Target, a DUF3310 domain-containing protein (possibly a single domain of it): MSVLDVQHGGDHYKGEALQPWEIINANKLDFYEGNALKYLLRHKSKNGAEDIDKAIHYLEAIKEFRYGK

Starting design, a 93-residue minibinder: DKKKEYKKKAKKHKDDFKKLKKEAKSASTKSEKKEALKNAIKLFSKFGLKYLADGAEEFLNNSDKKSPEDVKKALEVFLEELEDEYEDLLELQ

Predicted structure:
Amino acid sequence: MSVLDVQHGGDHYKGEALQPWEIINANKLDFYEGNALKYLLRHKSKNGAEDIDKAIHYLEAIKEFRYGK
Amino acid sequence: DKKKEYKKKAKKHKDDFKKLKKEAKSASTKSEKKEALKNAIKLFSKFGLKYLADGAEEFLNNSDKKSPEDVKKALEVFLEELEDEYEDLLELQ
């Protein structure tokens, strides 16, 4: 696991944190992907496990609607 | 800082958000619910919430084939996510 993490060129943080909607827009994520990412990015600073539950909900929606699972 | 700018934007559109919530709550027909969704799309765009605006627009474009109940459920989902983003922008920490 650690080798792939080092491979990404993310060894330097810029000077400013990106808001979730900026990341969502830049990567052109859709409604379900964007909401899942938003809740994943903020659970530690916001609602904890409740945000994780919401992220899982949107990921499950992707599986169901896009992949029939 | 950027948080202050986003908070000022949210305050500027506070009345628009309240008006949308009232419109959605009072919308009883499929047509009225679709109109509320159009107004939500405009507000998503004003906040730079493209993924919400695009998601709502895609649903709206396919809504003629959806039941009134499906339209109602979709409106509720989009408004819930808008309210969540709006509260974050207002810093209701």
């Amino acid at each position: 696991m650690s080798v792939l993490d080092v491979q990404h060129g993310g060894d330097h943080y810029k000077g400013e944190a990106l808001q979730p909607w900026e990341i969502i827009n830049a990567n052109k994520l859709d409604f379900y992907e964007g909401n899942a990412l938003k809740y994943l990015l903020r659970h530690k600073s916001k609602n904890g496990a409740e945000d994780i539950d919401k992220a899982i909900h949107y990921l499950e929606a992707i599986k169901e609607f896009r992949y029939g699972k | 800082d950027k948080k202050k700018e986003y908070k000022k934007k949210a305050k500027k559109h506070k009345d628009d958000f309240k008006k949308l919530k009232k419109e959605a709550k009072s919308a009883s027909t499929k047509s009225e619910k679709k109109e509320a969704l159009k107004n939500a799309i405009k507000l998503f765009s004003k906040f730079g919430l493209k993924y919400l605006a695009d998601g709502a627009e895609e649903f709206l474009n396919n809504s003629d084939k959806k039941s009134p109940e499906d339209v109602k459920k979709a409106l509720e989902v989009f408004l819930e996510e808008l309210e969540d983003e709006y509260e974050d922008l207002l810093e209701l920490q």

The site on the target was mostly helical. It included the aromatic residues Trp21, Phe31, Tyr39 and Tyr58, the acidic Glu16 and Glu22, and the basic Lys38, Arg42, Lys46 and Lys54. Every structure and binding effect described here was computed, not measured. Each step mutated the binder's parent sequence, the best design up to that point.

Step 1 put histidine in place of Tyr51, in helix 3, and predicted affinity was essentially unchanged. Neither the starting design nor the variant could be placed reliably on the target, so the comparison said little about this position. The parent sequence was kept.

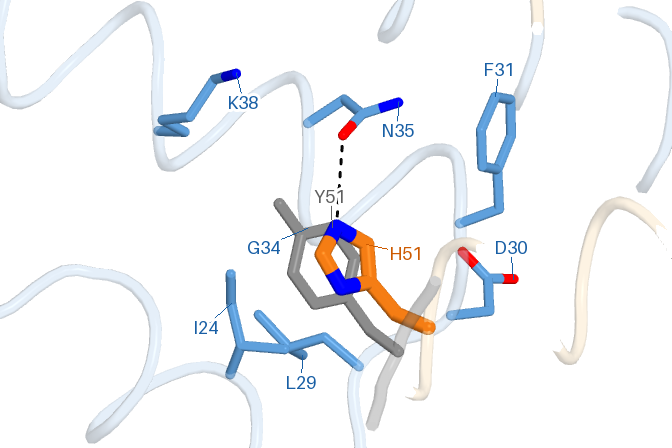
Histidine in place of Tyr51 near target Ile24, Phe31 and Asn35, with the old side chain gray, the new one orange and target residues blue. The close-ups each come from a single predicted structure, whose polar contacts are dashed; the discussion ignores those that don't recur across predictions.

Step 2 combined arginine in place of Lys2 with aspartate in place of Lys50, and predicted affinity rose. A defined binding mode appeared. Arg2, in helix 1, formed salt bridges with the target's Glu16 and Glu22 and a hydrogen bond to the backbone of its Ala17, while Asp50, in helix 3, rested against target Asn25. Arginine's broad guanidinium group can reach several acceptors at once, which may suit this acidic patch, but the step did not separate the mutations. Both entered the parent sequence.

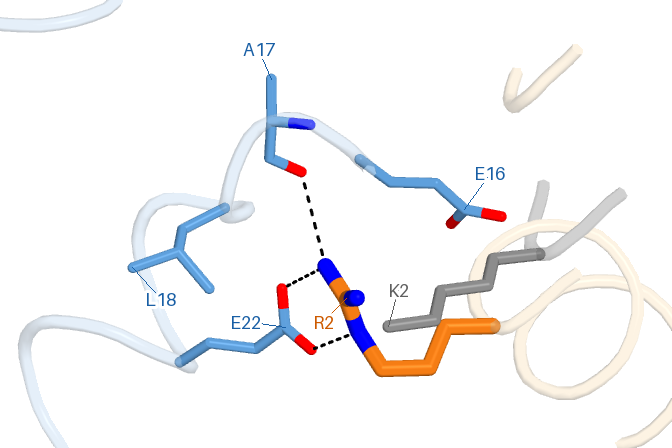
Arginine in place of Lys2, with target Glu16, Ala17 and Glu22.

Step 3, lysine in place of Arg2 with methionine in place of Phe78, was strongly disfavored by the calculation. The binder no longer had a dependable position on the target. In the parent, Arg2 had engaged the acidic patch and Phe78, in helix 4, had lain against target Phe31. Losing either the guanidinium or the aromatic ring could have been responsible, and both mutations were dropped.

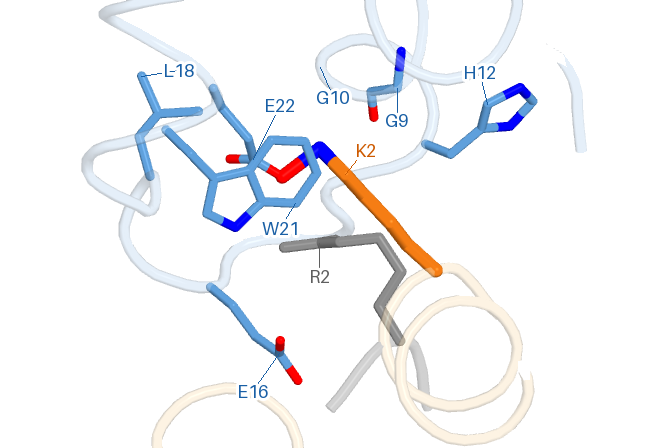
Lysine in place of Arg2, with target Glu16, Trp21 and Glu22.

With histidine in place of Glu81 in step 4, the design was less likely to bind, by the model. From helix 4, Glu81 had paired with the target's Lys38, hydrogen-bonded to its Tyr39 and Tyr58, and touched its Asn35. The variant's placement was uncertain, presumably because a largely neutral ring could not replace a carboxylate among these hydrogen-bond donors. Glu81 stayed.

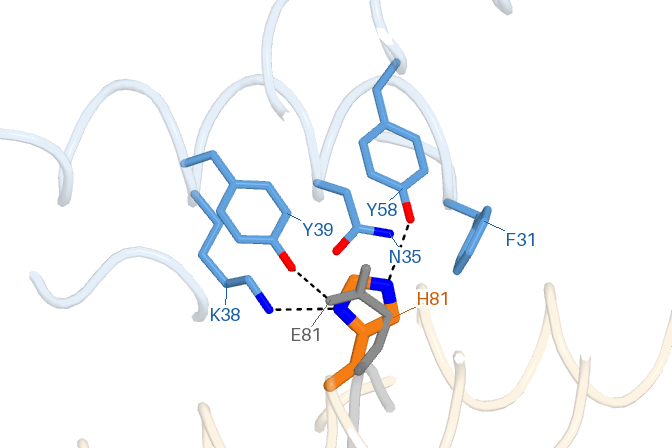
Histidine in place of Glu81, with target Lys38, Tyr39 and Tyr58.

In step 5, serine in place of Tyr6 was expected to reduce affinity. The tyrosine, in helix 1, had covered target Trp21 and Glu22 and hydrogen-bonded to the latter. Serine kept a hydroxyl but was probably too short to reach either, and the complex became poorly defined. The mutation was discarded.

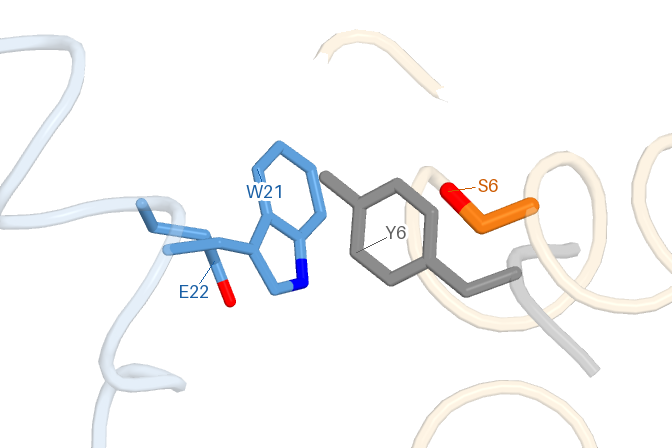
Serine in place of Tyr6, with target Trp21 and Glu22.

Step 6 introduced methionine in place of Arg2 and serine in place of Lys3, and predicted affinity fell. Again no reliable arrangement emerged. Lys3 had only grazed target Glu16, Ala17 and Gln19, so the loss of Arg2's salt bridges was the likelier cause, though it was not tested alone. Neither mutation was retained.

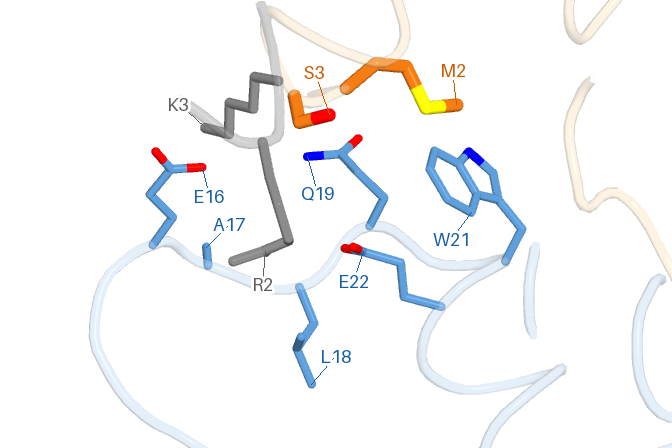
Methionine in place of Arg2 and serine in place of Lys3, laid onto the parent's pose, with target Glu16, Gln19 and Glu22.

Step 7 paired methionine in place of Tyr6 with glutamate in place of Asp88, leaving predicted affinity about level. Met6 still met target Trp21 but lost the contacts with Glu22, against which the binder's Arg2 now lay. Glu88, in helix 4, preserved the salt bridges to target Arg42 and Lys46 and added close packing. Beside the serine result, this suggested that bulk mattered more than a hydroxyl at position 6, unless Glu88 had masked a loss. The parent sequence stood.

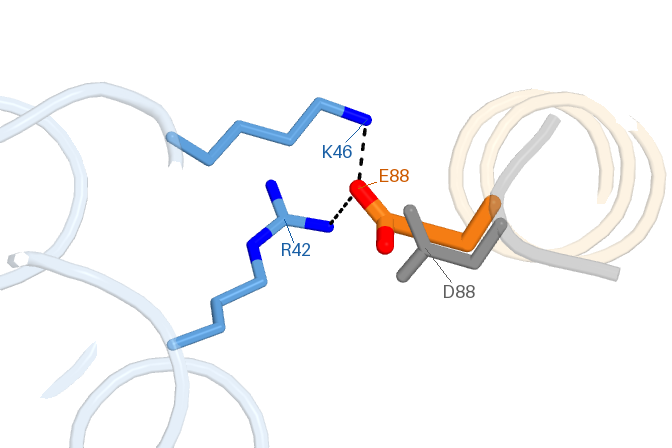
Glutamate in place of Asp88, with target Arg42 and Lys46.

Methionine in place of Leu89, in step 8, was favored by the calculation and carried forward. Both side chains leaned on target Trp21 from helix 4, so the contacts did not explain the gain, although a flexible, sulfur-containing chain might fit an indole ring better. Elsewhere, the binder's Glu85 traded its salt bridge with target Lys38 for simple packing, and its Asp1 came near the like-charged target Glu16.

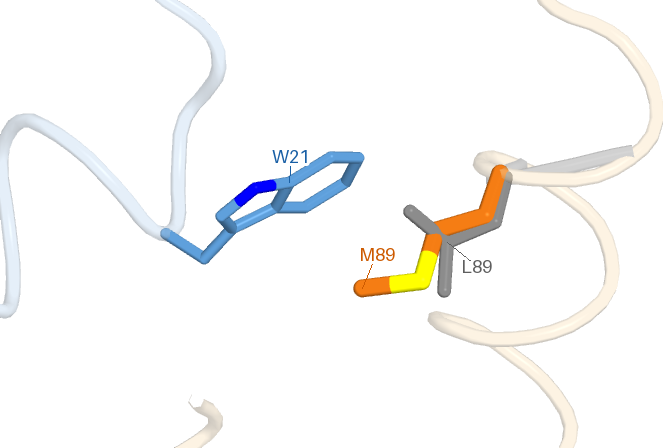
Methionine in place of Leu89, with target Trp21.

Step 9 placed serine in place of Asp1 and aspartate in place of Glu85, and the design became more likely to bind, by the model. Ser1 made no lasting contact but removed the negative charge beside target Glu16, which the binder's Lys3 now touched. The shorter Asp85 restored a salt bridge to target Lys38, which also gained hydrogen bonds involving binder Tyr51 and Glu81. Relieved repulsion and better charge pairing were both plausible causes, and the pair joined the parent sequence.

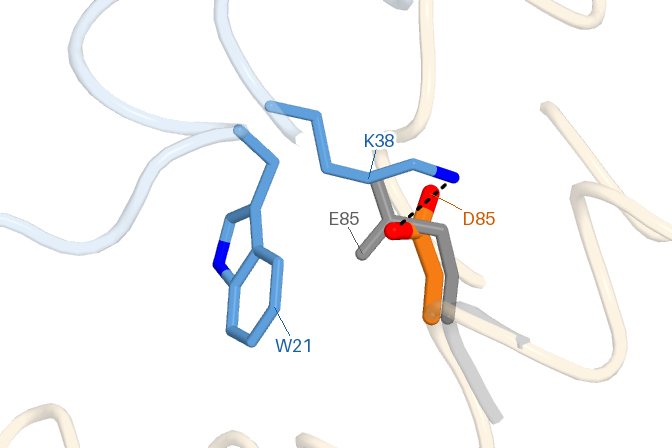
Aspartate in place of Glu85, with target Trp21 and Lys38.

For step 10, methionine in place of Phe59, the calculation was indifferent. Neither side chain at this helix 3 position made steady contact with the target, and Phe59 remained.

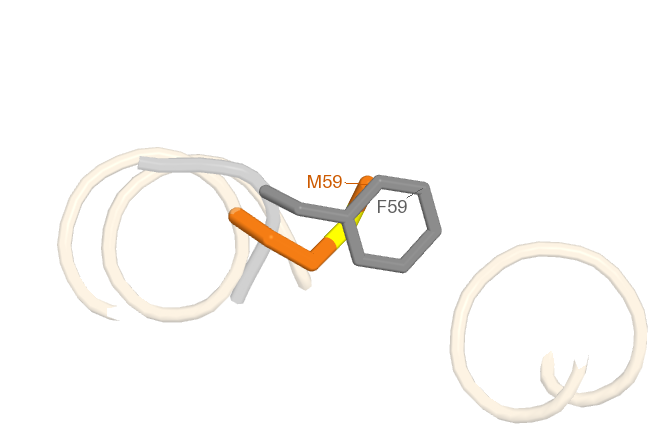
Methionine in place of Phe59, with no target residue close enough to draw.

In step 11, phenylalanine in place of Leu52 sent predicted affinity sharply down. Leu52, in helix 3, had touched only target Phe31, whereas the ring also reached Ile24, Asp30, Gly34 and Asn35. However, the neighboring binder residue Tyr51 lost its hold on target Asn35 and Lys38, and binder Lys3 left Glu16. The larger side chain apparently crowded Tyr51 and shifted the interface, at a cost that new salt bridges to target Lys46 and Lys54 did not cover. Leucine was kept.

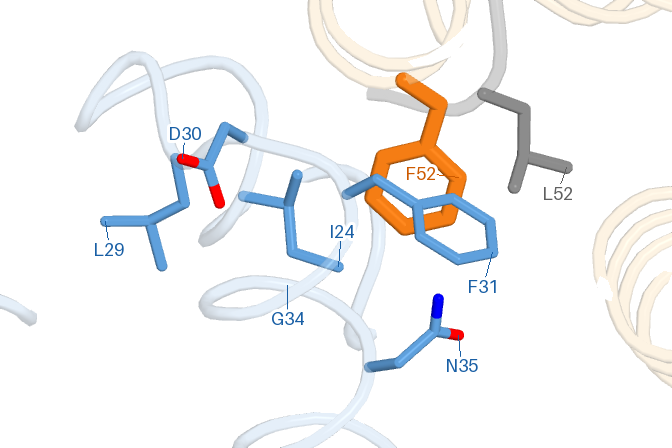
Phenylalanine in place of Leu52, with target Ile24, Phe31, Gly34 and Asn35.

Step 12 restored lysine in place of Asp50, with no appreciable effect on predicted affinity. Contact with target Asn25 thinned to a light brush, and binder Tyr6 gained a hydrogen bond to target Trp21. Tolerance of either charge here pointed to Arg2 as the main contributor in step 2, although the background had since changed. Asp50 stayed in the parent sequence.

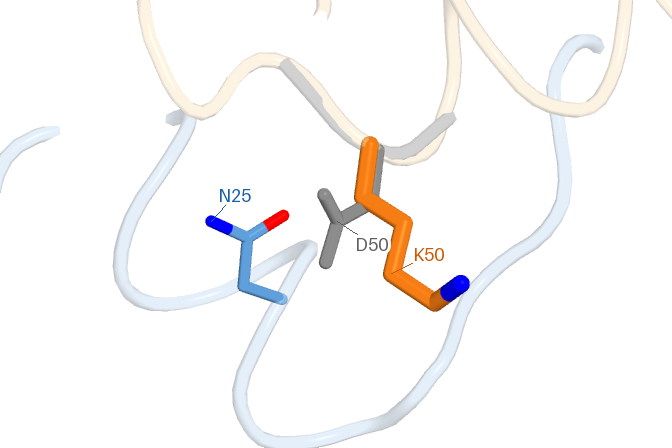
Lysine in place of Asp50, with target Asn25.

Step 13, asparagine in place of His13 and lysine in place of Ser45, was neither favored nor disfavored. These positions, in helices 1 and 2, did not engage the target before or after. Hydrogen bonds appeared from binder Ser1 and Tyr6 to target Glu16 and Trp21, respectively, without evident benefit, and the mutations were set aside.

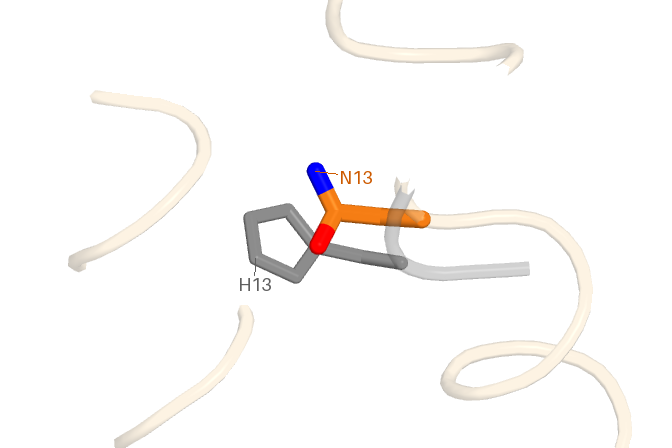
Asparagine in place of His13, with no target residue nearby.

Lysine in place of Arg2 and leucine in place of Met89, in step 14, were together expected to reduce affinity greatly. Arg2 had held a salt bridge with target Glu22, which Lys2 scarcely reached. Leu89 still contacted target Trp21, while a backbone hydrogen bond between binder Glu81 and target Lys38 disappeared. Step 8 had already shown a preference for methionine, so the drop could not be assigned to Lys2 alone. Both reversions were rejected.

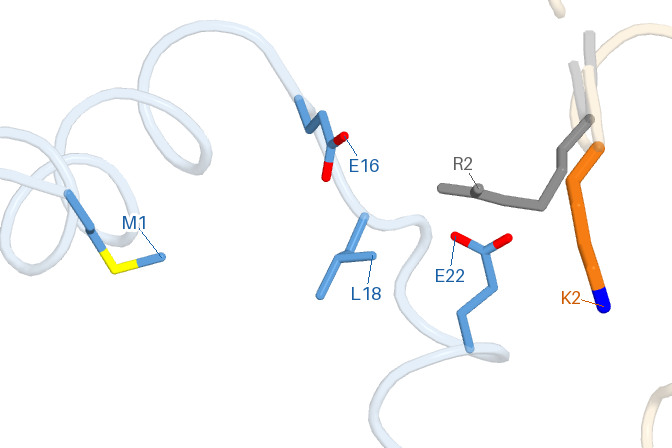
Lysine in place of Arg2, with target Glu16 and Glu22.

Predicted affinity held steady in step 15, with glutamate in place of Lys14 and asparagine in place of Asp54. Both altered the binder's charge, in helices 1 and 3, but neither position had a regular partner on the target. Hydrogen bonds gained elsewhere, to target Trp21 and Asn25, made no evident difference, and the parent sequence was unchanged.

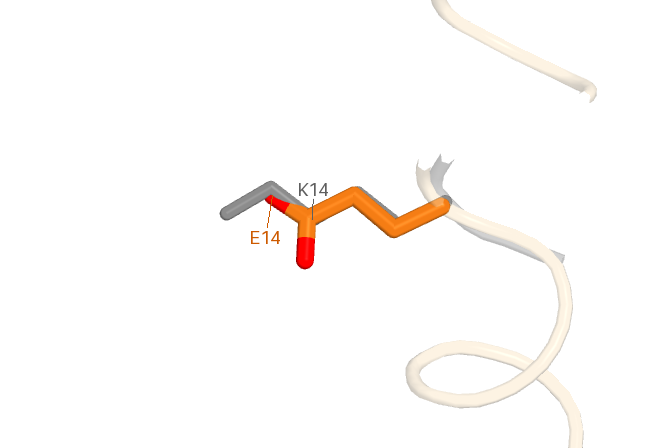
Glutamate in place of Lys14, with no target residue within drawing range.

Step 16 tested valine in place of Tyr51, which the calculation heavily disfavored. The tyrosine had spread across target Ile24, Phe31, Gly34 and Asn35 and hydrogen-bonded to Lys38. Valine retained only Ile24, and binder Leu92 also parted from target Gln19. A short, branched side chain probably left this broad surface uncovered. The neutral histidine result in step 1 was no contradiction, since that parent had no settled interface to lose. Tyr51 was retained.

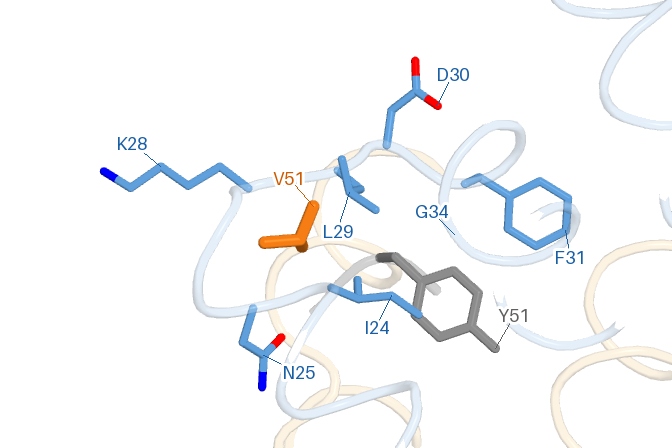
Valine in place of Tyr51, with target Ile24, Phe31 and Gly34.

Threonine in place of Ile41, in step 17, left the design about as likely to bind, by the model. This helix 2 position stayed clear of the target, although a backbone hydrogen bond appeared between binder Asp50 and target Asn25. The mutation was not adopted.

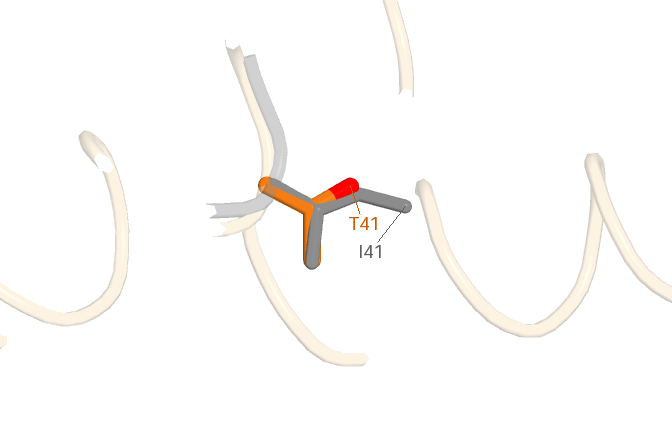
Threonine in place of Ile41, with no target residue in the vicinity.

In step 18, alanine in place of Lys12 made no real difference to predicted affinity. The helix 1 lysine had no persistent target contact to lose, and it remained in the parent sequence.

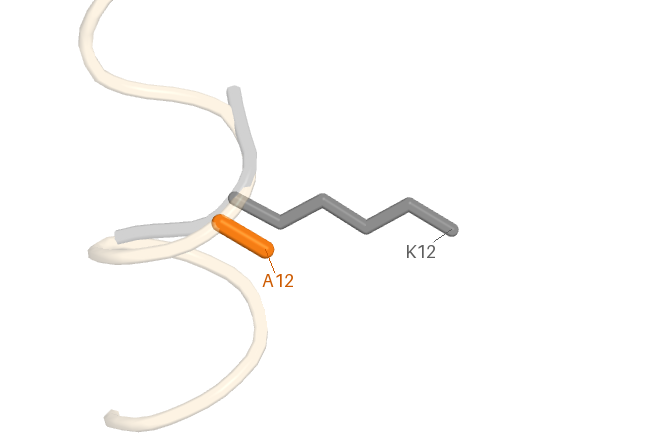
Alanine in place of Lys12, with no target residue close by.

Step 19 put methionine in place of Phe44, which was expected to enhance affinity and was accepted. Neither residue, in helix 2, made steady contact with the target. Binder Tyr6 gained a hydrogen bond to target Trp21, while Tyr51 and Glu81 lost theirs to target Lys38. That Trp21 bond had also appeared in neutral steps, so the contacts did not account for the result. Altered packing within the binder was one possibility.

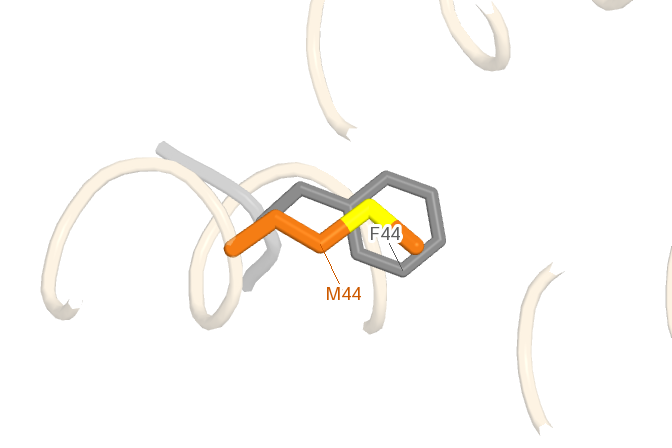
Methionine in place of Phe44, with no target residue near enough to show.

The step 19 design was the best overall: SRKKEYKKKAKKHKDDFKKLKKEAKSASTKSEKKEALKNAIKLMSKFGLDYLADGAEEFLNNSDKKSPEDVKKALEVFLEELEDDYEDMLELQ

It differed from the start by Ser1, Arg2, Met44, Asp50, Asp85 and Met89. It had a confidently modelled interface and was predicted to be far more likely to bind.

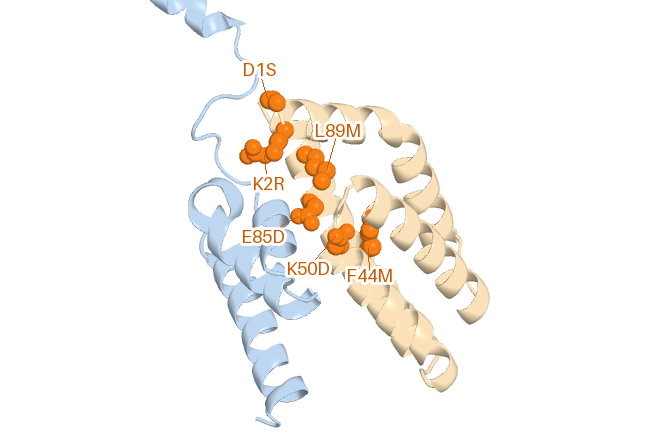
The final complex, with the target pale blue, the binder pale orange and the side chains that differ from the start as orange spheres.

The predictions favored a binder that covered the target's exposed aromatic residues and matched the charges on either side. Target Trp21 was best served by a bulky residue at binder position 6 and methionine at 89, supported by Leu49 and Leu92. The surface around target Phe31 took the broad ring of Tyr51, alongside Leu52, Val77 and Phe78. Arginine at position 2 suited target Glu16 and Glu22, though it was never varied alone. Along helix 4, the carboxylates of Glu80, Glu81, Asp84, Asp85 and Asp88 faced target Lys54, Lys38, Arg42 and Lys46, with Glu81 also bonding to target Tyr39 and Tyr58.

The calculations argued against small side chains at binder positions 6 and 51, phenylalanine at 52, histidine at 81 and, less certainly, replacing Arg2 or leaving an acid at position 1. Position 50 accepted either charge, and mutations away from the interface were mostly neutral, apart from the predicted benefit of methionine at 44.